The target is a RidA family protein from Micrococcaceae: MYETSLHPYSEIRIAEGGTAYVSGVLPYKEDGSIDRDFETAPQRILDVLGQRLEGQGMSLQDVIKTTVFVTDISWRDAMNEAYLATFTSPMPTRTIVEVRALPQNSPVEIEAIAWKKENS

The starting binder is a nanobody of 125 residues: QVQLVESGGGSVQAGGSLRLSCAASGSISSFRRVGWFRQAPGKEREGVAALSIGGGTTYYANSVKGRFTVSLDNAKNTVYLQMNSLKPEDTALYYCAARNLILTSDGKKVFHYYWGQGTQVTVSA

In silico complex, binder last:
């Protein structure tokens, strides 16, 4: 069975110097389905981003910039609450925009840039 | 310290309407969000409708948009859910909930929910 090497893009790339570029994540549940609930999806998508970073020895604390795509801009307040629960100062920079559609009819998608000093 | 008490549940035929009420014992203005969840047998509890305190932003599950309306009466410390055009799929135990973001003793921030006991809504075909 082939692995992720068949994807047309990388889930994450680390540049020289320790900067990580993280492809957009969706609010995946444990069973692989998309969480569309306004009460849970904002926190879940941040947790998914954190899991993606942990695979590279990084964490949400290393996030410098996020770009958030929503299909309903009223979710901005829900995202604000999730950010307050997830990040501590200094907060990552953020742009949030409303788009017509996202993959798998997801209500939200986040891409991110993170940085962690490389050892030796 | 805050108690939430739901009322207004019951049985109704499809196409009918019900209005749920949730009375709070303390100041509802101290919360960031109040609203309604539901849980049908064998399913996960899901958010139905909610309202941000102060800002007035309302949220609805896609399955109820256009049919349900959440509102708040600050003077009565009461949150309402007007449910119109009810369907059998709306049958569930409906909970009122309020939440805040609190700082724990270890410096972490968590959402803390206060829950009502629930009121049953049954919609027959």
């Amino acid at each position: 069975m082939y692995e992720t090497s068949l994807h047309p893009y990388s889930e994450i790339r680390i540049a020289e110097g320790g900067t990580a570029y993280v492809s957009g994540v969706l609010p995946y549940k444990e069973d692989g389905s998309i969480d569309r609930d306004f009460e849970t999806a904002p926190q879940r998508i941040l947790d998914v981003l954190g899991q993606r970073l942990e695979g590279q020895g990084m964490s949400l604390q290393d996030v410098i910039k996020t770009t958030v795509f929503v299909t309903d801009i009223s979710w901005r307040d829900a995202m604000n609450e999730a950010y307050l629960a997830t990040f501590t100062s200094p907060m990552p920079t953020r742009t949030i925009v409303e788009v017509r559609a996202l993959p798998q009819n997801s209500p939200v998608e986040i891409e991110a840039i993170a940085w962690k000093k490389e050892n030796s | 310290q805050v108690q939430l008490v739901e009322s207004g549940g019951g049985s109704v035929q499809a196409g009918g309407s019900l209005r749920l009420s949730c009375a709070a014992s303390g100041s509802i203005s101290s919360f960031r969000r109040v609203g309604w969840f539901r849980q049908a047998p064998g399913k996960e509890r899901e958010g139905v409708a909610a309202l941000s305190i102060g800002g007035g932003t309302t949220y609805y599950a896609n399955s109820v948009k256009g049919r349900f309306t959440v509102s708040l009466d600050n003077a009565k410390n009461t949150v309402y859910l007007q449910m119109n055009s009810l369907k059998p799929e709306d049958t569930a135990l409906y909970y009122c909930a309020a939440r805040n973001l609190i700082l724990t003793s270890d410096g972490k921030k968590v959402f803390h929910y206060y829950w009502g006991q629930g009121t049953q809504v049954t919609v027959s075909a």

The site is largely helical, taking in the target's Gln43 and the stretch from Ser74 to Thr86, with loop residues such as Asp37, Phe38, Glu39, Phe87 and Thr88 alongside. It mixes acidic side chains with nonpolar patches. At the start, the binder's Arg33 and Arg99 form salt bridges to the target's glutamates, CDR2 lies against Phe38, Ser74 and Ala78, and CDR3 covers Leu84 and Ala85.

Nothing here is measured: the structures are predictions, and every verdict on binding is computed from them. Residues are numbered sequentially along each chain, not by an antibody scheme. All substitutions are in the binder, and each variant is built on and compared with the best design so far.

Q: What does Arg33Ser/Ser52Ala/Tyr59Phe/Tyr113Val do to the starting design?

A: Predicted binding is much weaker. The model finds no reliable placement for this variant, so only the old contacts can guide us. Arg33 and Tyr113 both engage the target's Glu39, and Tyr59 hydrogen-bonds to the backbone of its Ala78. Removing these polar groups together probably costs too much.

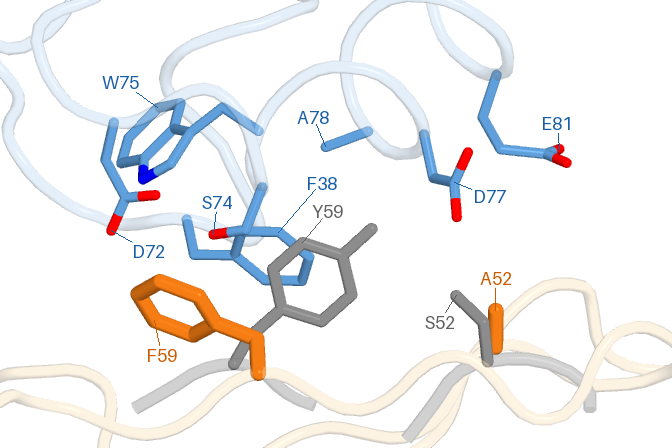
Tyr59Phe and Ser52Ala near the target's Phe38, Asp77 and Ala78, with old side chains in gray, new ones in orange and target residues in blue. Dashes in these pictures mark polar contacts in a single prediction; the description keeps to bonds found in a majority of the models.

Q: What about Lys109Tyr, in CDR3?

A: This variant is expected to be a stronger binder, and it becomes the best design so far. Lysine hydrogen-bonds to the target's backbone at Leu84 and Phe87. Tyrosine gives up the Phe87 bond, pairs backbone to backbone with Leu84 and still rests against it. Next door, the binder's Lys108 now reaches the target's Thr88, suggesting that the loop sits more favorably.

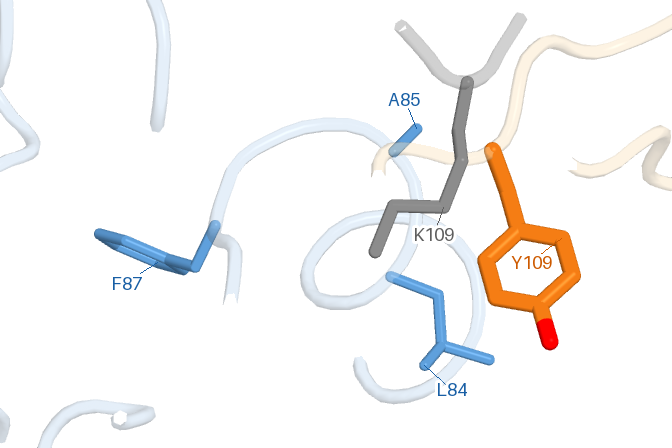
Lys109Tyr beside the target's Leu84, Ala85 and Phe87.

Q: How does Arg32Lys/Ala50Tyr/Tyr113Arg fare?

A: It is expected to reduce affinity sharply. Arg113 makes a salt bridge to the target's Glu39, but Lys32 loses the one to Glu81. Tyr50 reaches the target's Ser74, while the binder's Tyr59 loses its bonds to the Ser74 and Ala78 backbone. The larger residue at 50 may be crowding its neighbor.

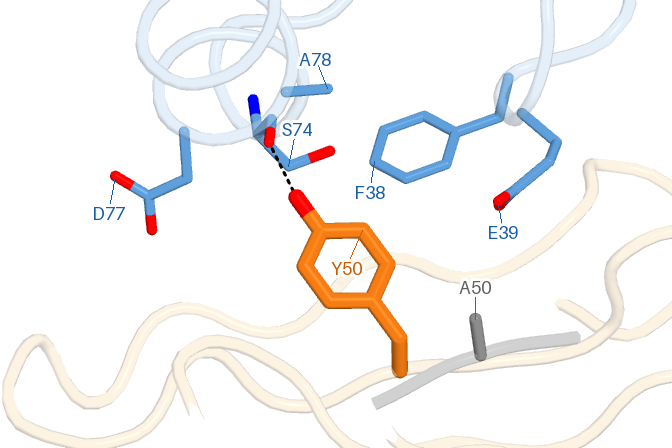
Ala50Tyr with the target's Phe38, Ser74 and Ala78.

Q: What happens with Arg32Tyr/Leu101Phe/Gly107Val?

A: Predicted binding is far weaker, and the docking is too uncertain to read. The variant removes Arg32's charge opposite the target's Glu81, enlarges the leucine lying on Glu81 and Leu84, and replaces a flexible glycine. Any of these could be responsible.

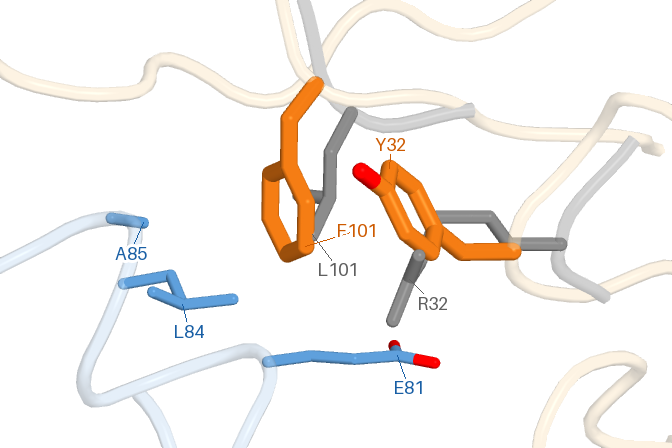
Leu101Phe and Arg32Tyr near the target's Glu81, Leu84 and Ala85.

Q: And Lys108Arg alone?

A: Predicted binding is essentially unchanged, so the substitution is not kept. Arginine retains the contact with the target's Thr88 and extends to Thr86, but the extra reach brings no evident benefit.

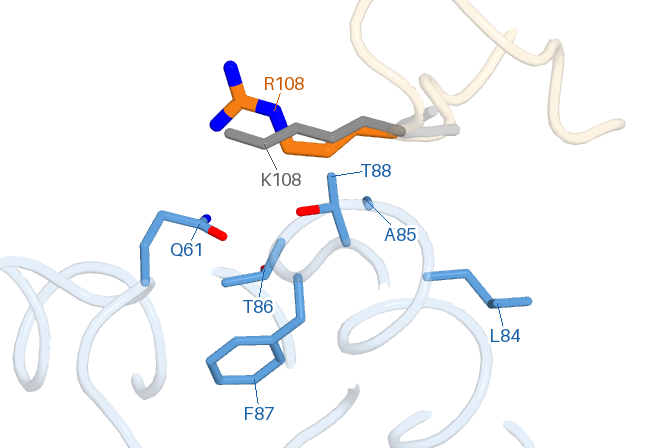
Lys108Arg beside the target's Thr86 and Thr88.

Q: What does Ser52Asn/Arg99Lys/Lys108Arg do?

A: The combination is expected to enhance affinity, and all of it is carried forward. Asn52 hydrogen-bonds to the target's Asp77, where serine had no stable contact. Lys99 preserves the salt bridges to Glu39 and Glu81, and Arg108 lies along Ala85, Thr86 and Thr88. Since Lys108Arg alone was neutral, the gain probably involves the other substitutions.

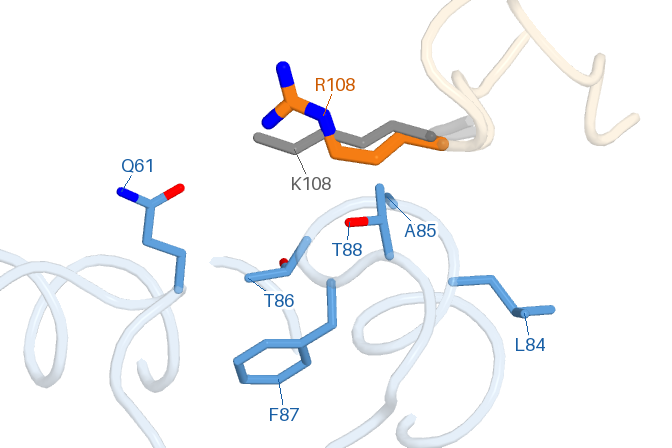
Lys108Arg alongside the target's Ala85, Thr86 and Thr88.

Q: Where does Arg32Tyr/Leu101His/Asp106Glu lead?

A: The result is expected to be a much weaker binder. Tyr32 touches the target's Glu81 but cannot form a salt bridge, and His101 loses the leucine's contact with that same residue. The bond from the binder's Asn52 to the target's Asp77 also goes. Position 106 stays peripheral, so a looser hold around Glu81 seems the likelier cause.

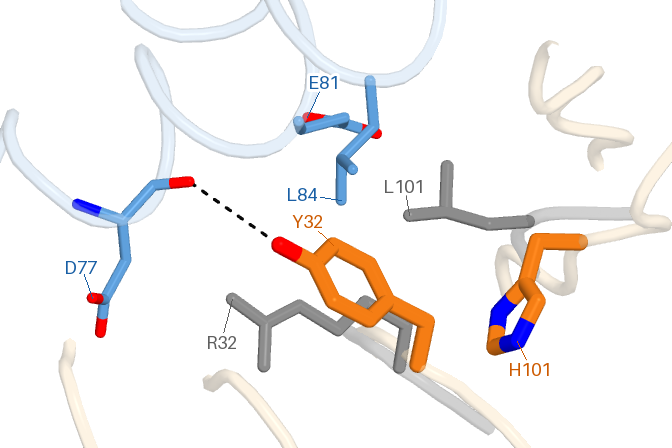
Arg32Tyr and Leu101His near the target's Asp77, Glu81 and Leu84.

Q: What is the effect of Arg32Val by itself?

A: It is expected to reduce affinity. Arginine both lies against the target's Glu81 and pairs with its charge, whereas the short, neutral valine only grazes it. In this setting, the lost interaction appears to go uncompensated.

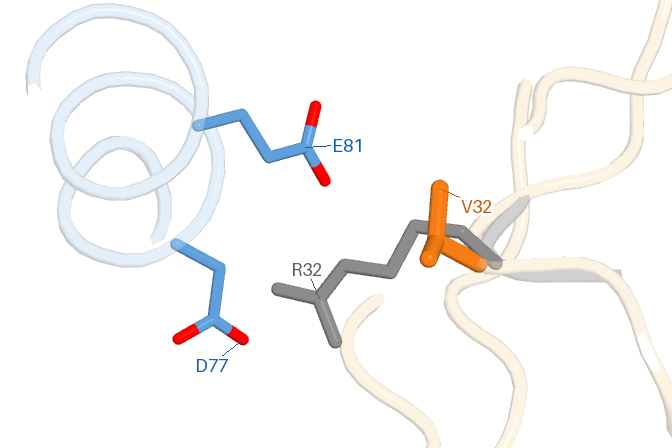
Arg32Val with the target's Asp77 and Glu81.

Q: How does Leu101Met/Asp106Leu/Phe111His compare?

A: Predicted binding stays about level, and the best design so far stands. Met101 takes over the contact with the target's Glu81, and Leu106 remains at the margin. His111 keeps a ring against Glu81 and Ala85 and adds a hydrogen bond to Gln43, with no net gain for the set.

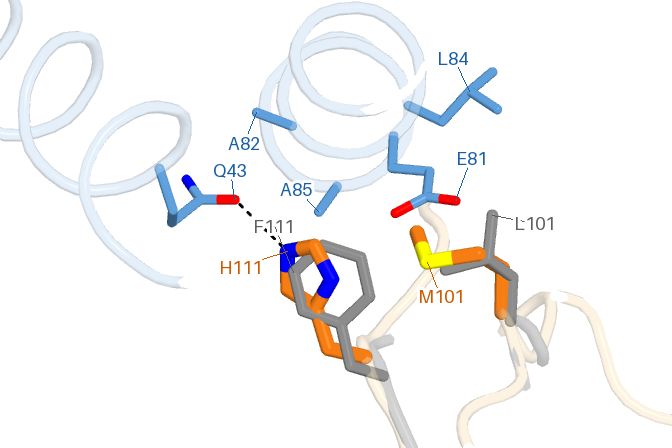
Phe111His and Leu101Met near the target's Gln43, Glu81 and Ala85.

Q: What comes of Arg33Asn/Ala50Trp/Asn52Arg/Tyr109Trp?

A: Predicted binding is much weaker, and no trustworthy complex emerges. Asparagine cannot reproduce Arg33's salt bridges to the target's Glu39 and Glu81. Tryptophan may also be too large where Ala50 meets the target's Phe38, though these effects cannot be separated.

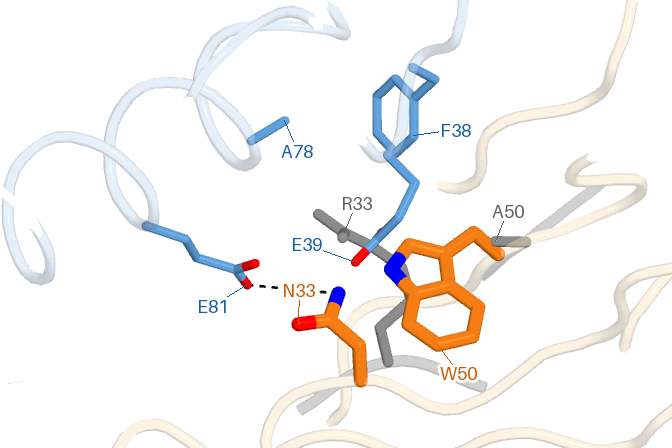
Ala50Trp and Arg33Asn near the target's Phe38, Glu39 and Glu81.

Q: What about Arg33Tyr/Thr58Arg/Tyr59Arg/Tyr113Lys?

A: This is expected to be a far weaker binder, with no dependable binding geometry. It adds positive charge overall, but takes it away from position 33, which faces the target's glutamates. It also removes the Tyr59 ring from the target's Phe38, Trp75 and Ala78. Where a charge sits seems to matter more than the total.

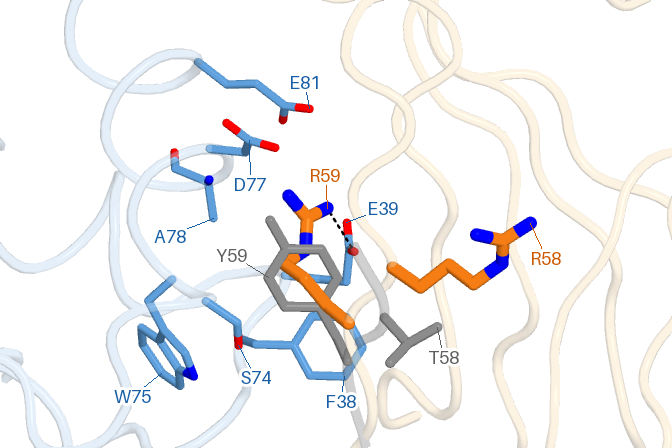
Tyr59Arg and Thr58Arg near the target's Phe38, Ser74, Trp75 and Ala78.

Q: What does Tyr59Asp/Leu101Arg/Tyr109Phe change?

A: It is expected to reduce affinity greatly. Asp59 touches the target's Phe38 and hydrogen-bonds to Ser74, but loses Trp75 and Ala78, and it brings negative charge to an acidic site. Arg101 gains a salt bridge to the target's Glu81 while the binder's Arg33 loses its own. Phe109 keeps the tyrosine's contacts, making it a less obvious suspect.

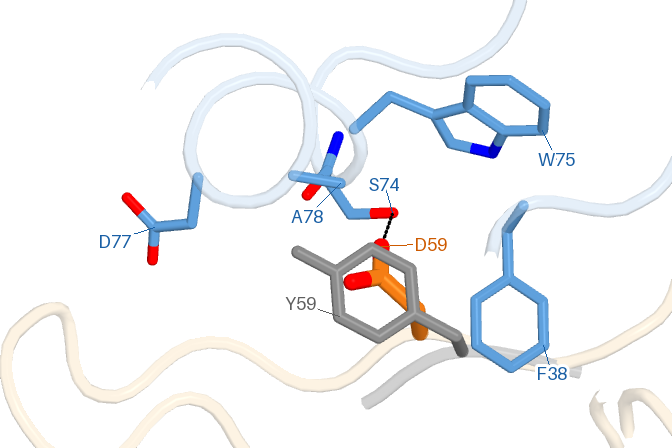
Tyr59Asp with the target's Phe38, Ser74, Trp75 and Ala78.

Q: How does Arg33Asn/Thr57Arg/Leu101Ile/Arg108Tyr fare?

A: Predicted binding is far weaker, and the model cannot settle on a placement. Arg33's charge is gone again, along with the small threonine that fits against the target's Ser74 and hydrogen-bonds to Asp77. Both are plausible causes, but the CDR3 substitutions could contribute too.

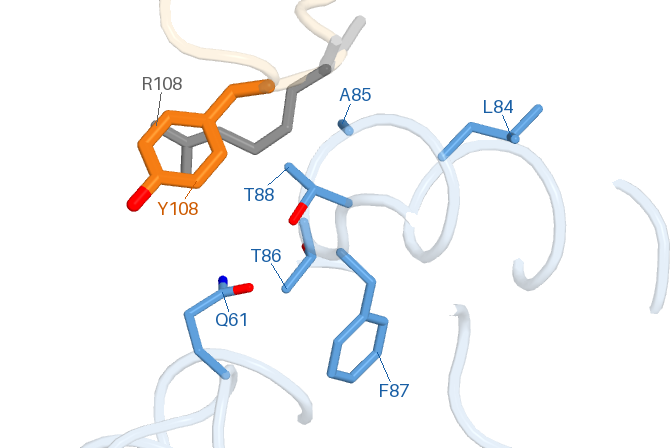
Arg108Tyr beside the target's Ala85, Thr86 and Thr88.

Q: What happens with Ile28Leu/Arg32Val/Ile53Pro/Gly55Ser?

A: This variant is expected to be a stronger binder and becomes the best design so far. Ser55 adds a hydrogen bond to the target's Asp77, which the binder's Asn52 now only brushes. Val32 has no salt bridge but does rest against the target's Glu81. Leu28 and Pro53 make no lasting target contact, though proline may stiffen CDR2. Arg32Val was unfavorable alone, so its companions apparently offset the loss or change how it fits.

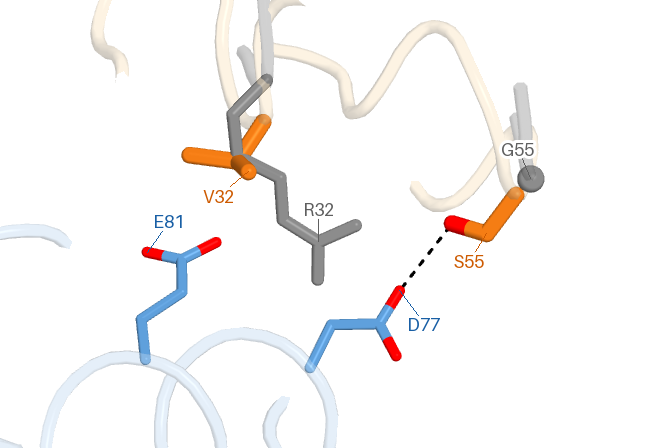
Arg32Val and Gly55Ser with the target's Asp77 and Glu81.

Q: And Val32Thr/Asn52Ser/Tyr109His/Val110Lys?

A: Predicted binding is weaker. Thr32 still meets the target's Glu81, and His109 keeps the backbone bond and side-chain contact with Leu84. Ser52 is marginal and Lys110 stays clear of the target, so the contacts do not explain the decline.

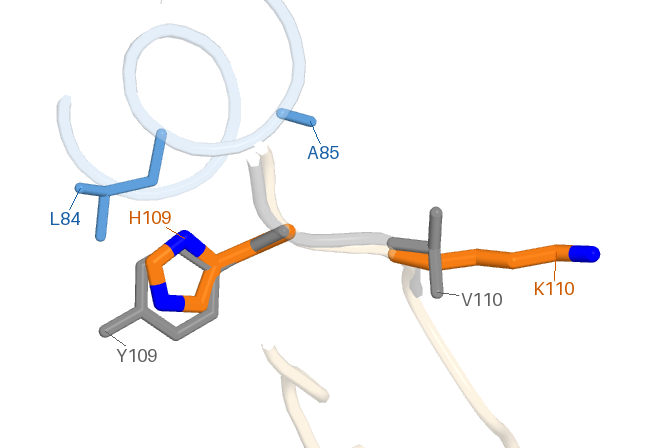
Tyr109His and Val110Lys near the target's Leu84 and Ala85.

Q: What does Asn52Leu/Tyr109Phe/Phe111Ile do?

A: The set is expected to reduce affinity considerably. Ile111 reaches the target's Ala85 but no longer Glu81, and Leu52 puts a nonpolar group against the charged Asp77. Phe109 holds on to Leu84, but the binder's Lys99 loses its salt bridge to the target's Glu39. A flat ring at 111 may suit this helix better than a branched side chain.

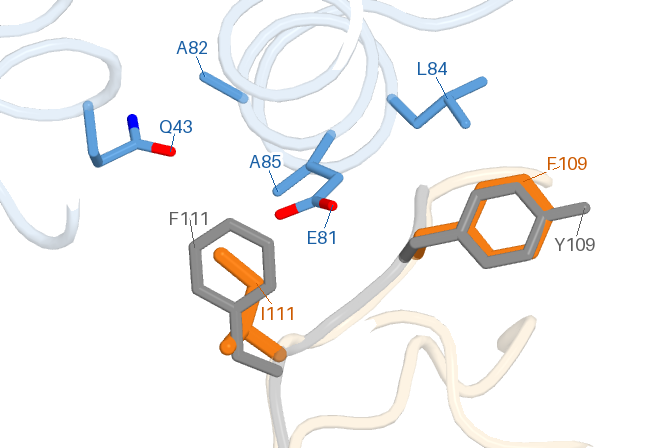
Phe111Ile and Tyr109Phe near the target's Glu81, Leu84 and Ala85.

The best design overall carries Ile28Leu/Arg32Val/Ser52Asn/Ile53Pro/Gly55Ser/Arg99Lys/Lys108Arg/Lys109Tyr. It is expected to be a much stronger binder than the start, and its interface is modelled with confidence.

Its sequence is: QVQLVESGGGSVQAGGSLRLSCAASGSLSSFVRVGWFRQAPGKEREGVAALNPGSGTTYYANSVKGRFTVSLDNAKNTVYLQMNSLKPEDTALYYCAAKNLILTSDGRYVFHYYWGQGTQVTVSA

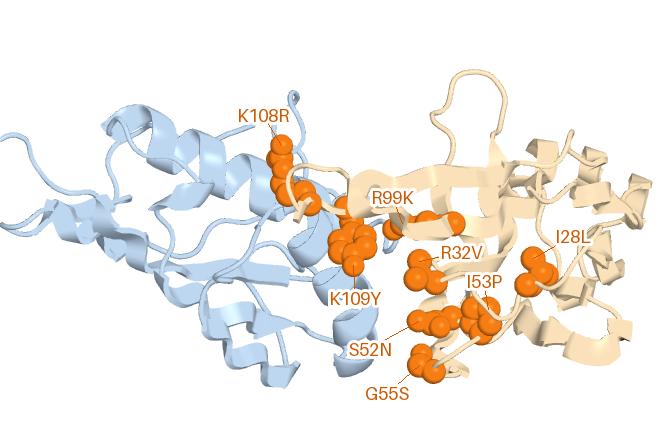
The final complex, with the target in pale blue, the binder in pale orange and side chains that differ from the start as orange spheres.

For this target, the predictions favor well-placed positive charge opposite Glu39 and Glu81, supplied by the binder's Arg33 and Lys99, with Tyr113 adding a hydrogen bond to Glu39. They favor the binder's Tyr59 over the target's Phe38, Trp75 and Ala78, a small residue beside it at 50, and small hydroxyl side chains at 55 and 57 facing the target's Asp77. In CDR3, they favor leucine or perhaps methionine at 101, tyrosine at 109 against the target's Leu84, and a ring at 111 over its Glu81 and Ala85.

The changes to avoid are replacing Arg33 or Tyr59, adding bulk at 50, and dropping Arg32 without supporting substitutions. Only the last was tested alone, so the others are inferences from combined changes. An extra salt bridge is no guarantee of better predicted binding when existing contacts are lost along the way.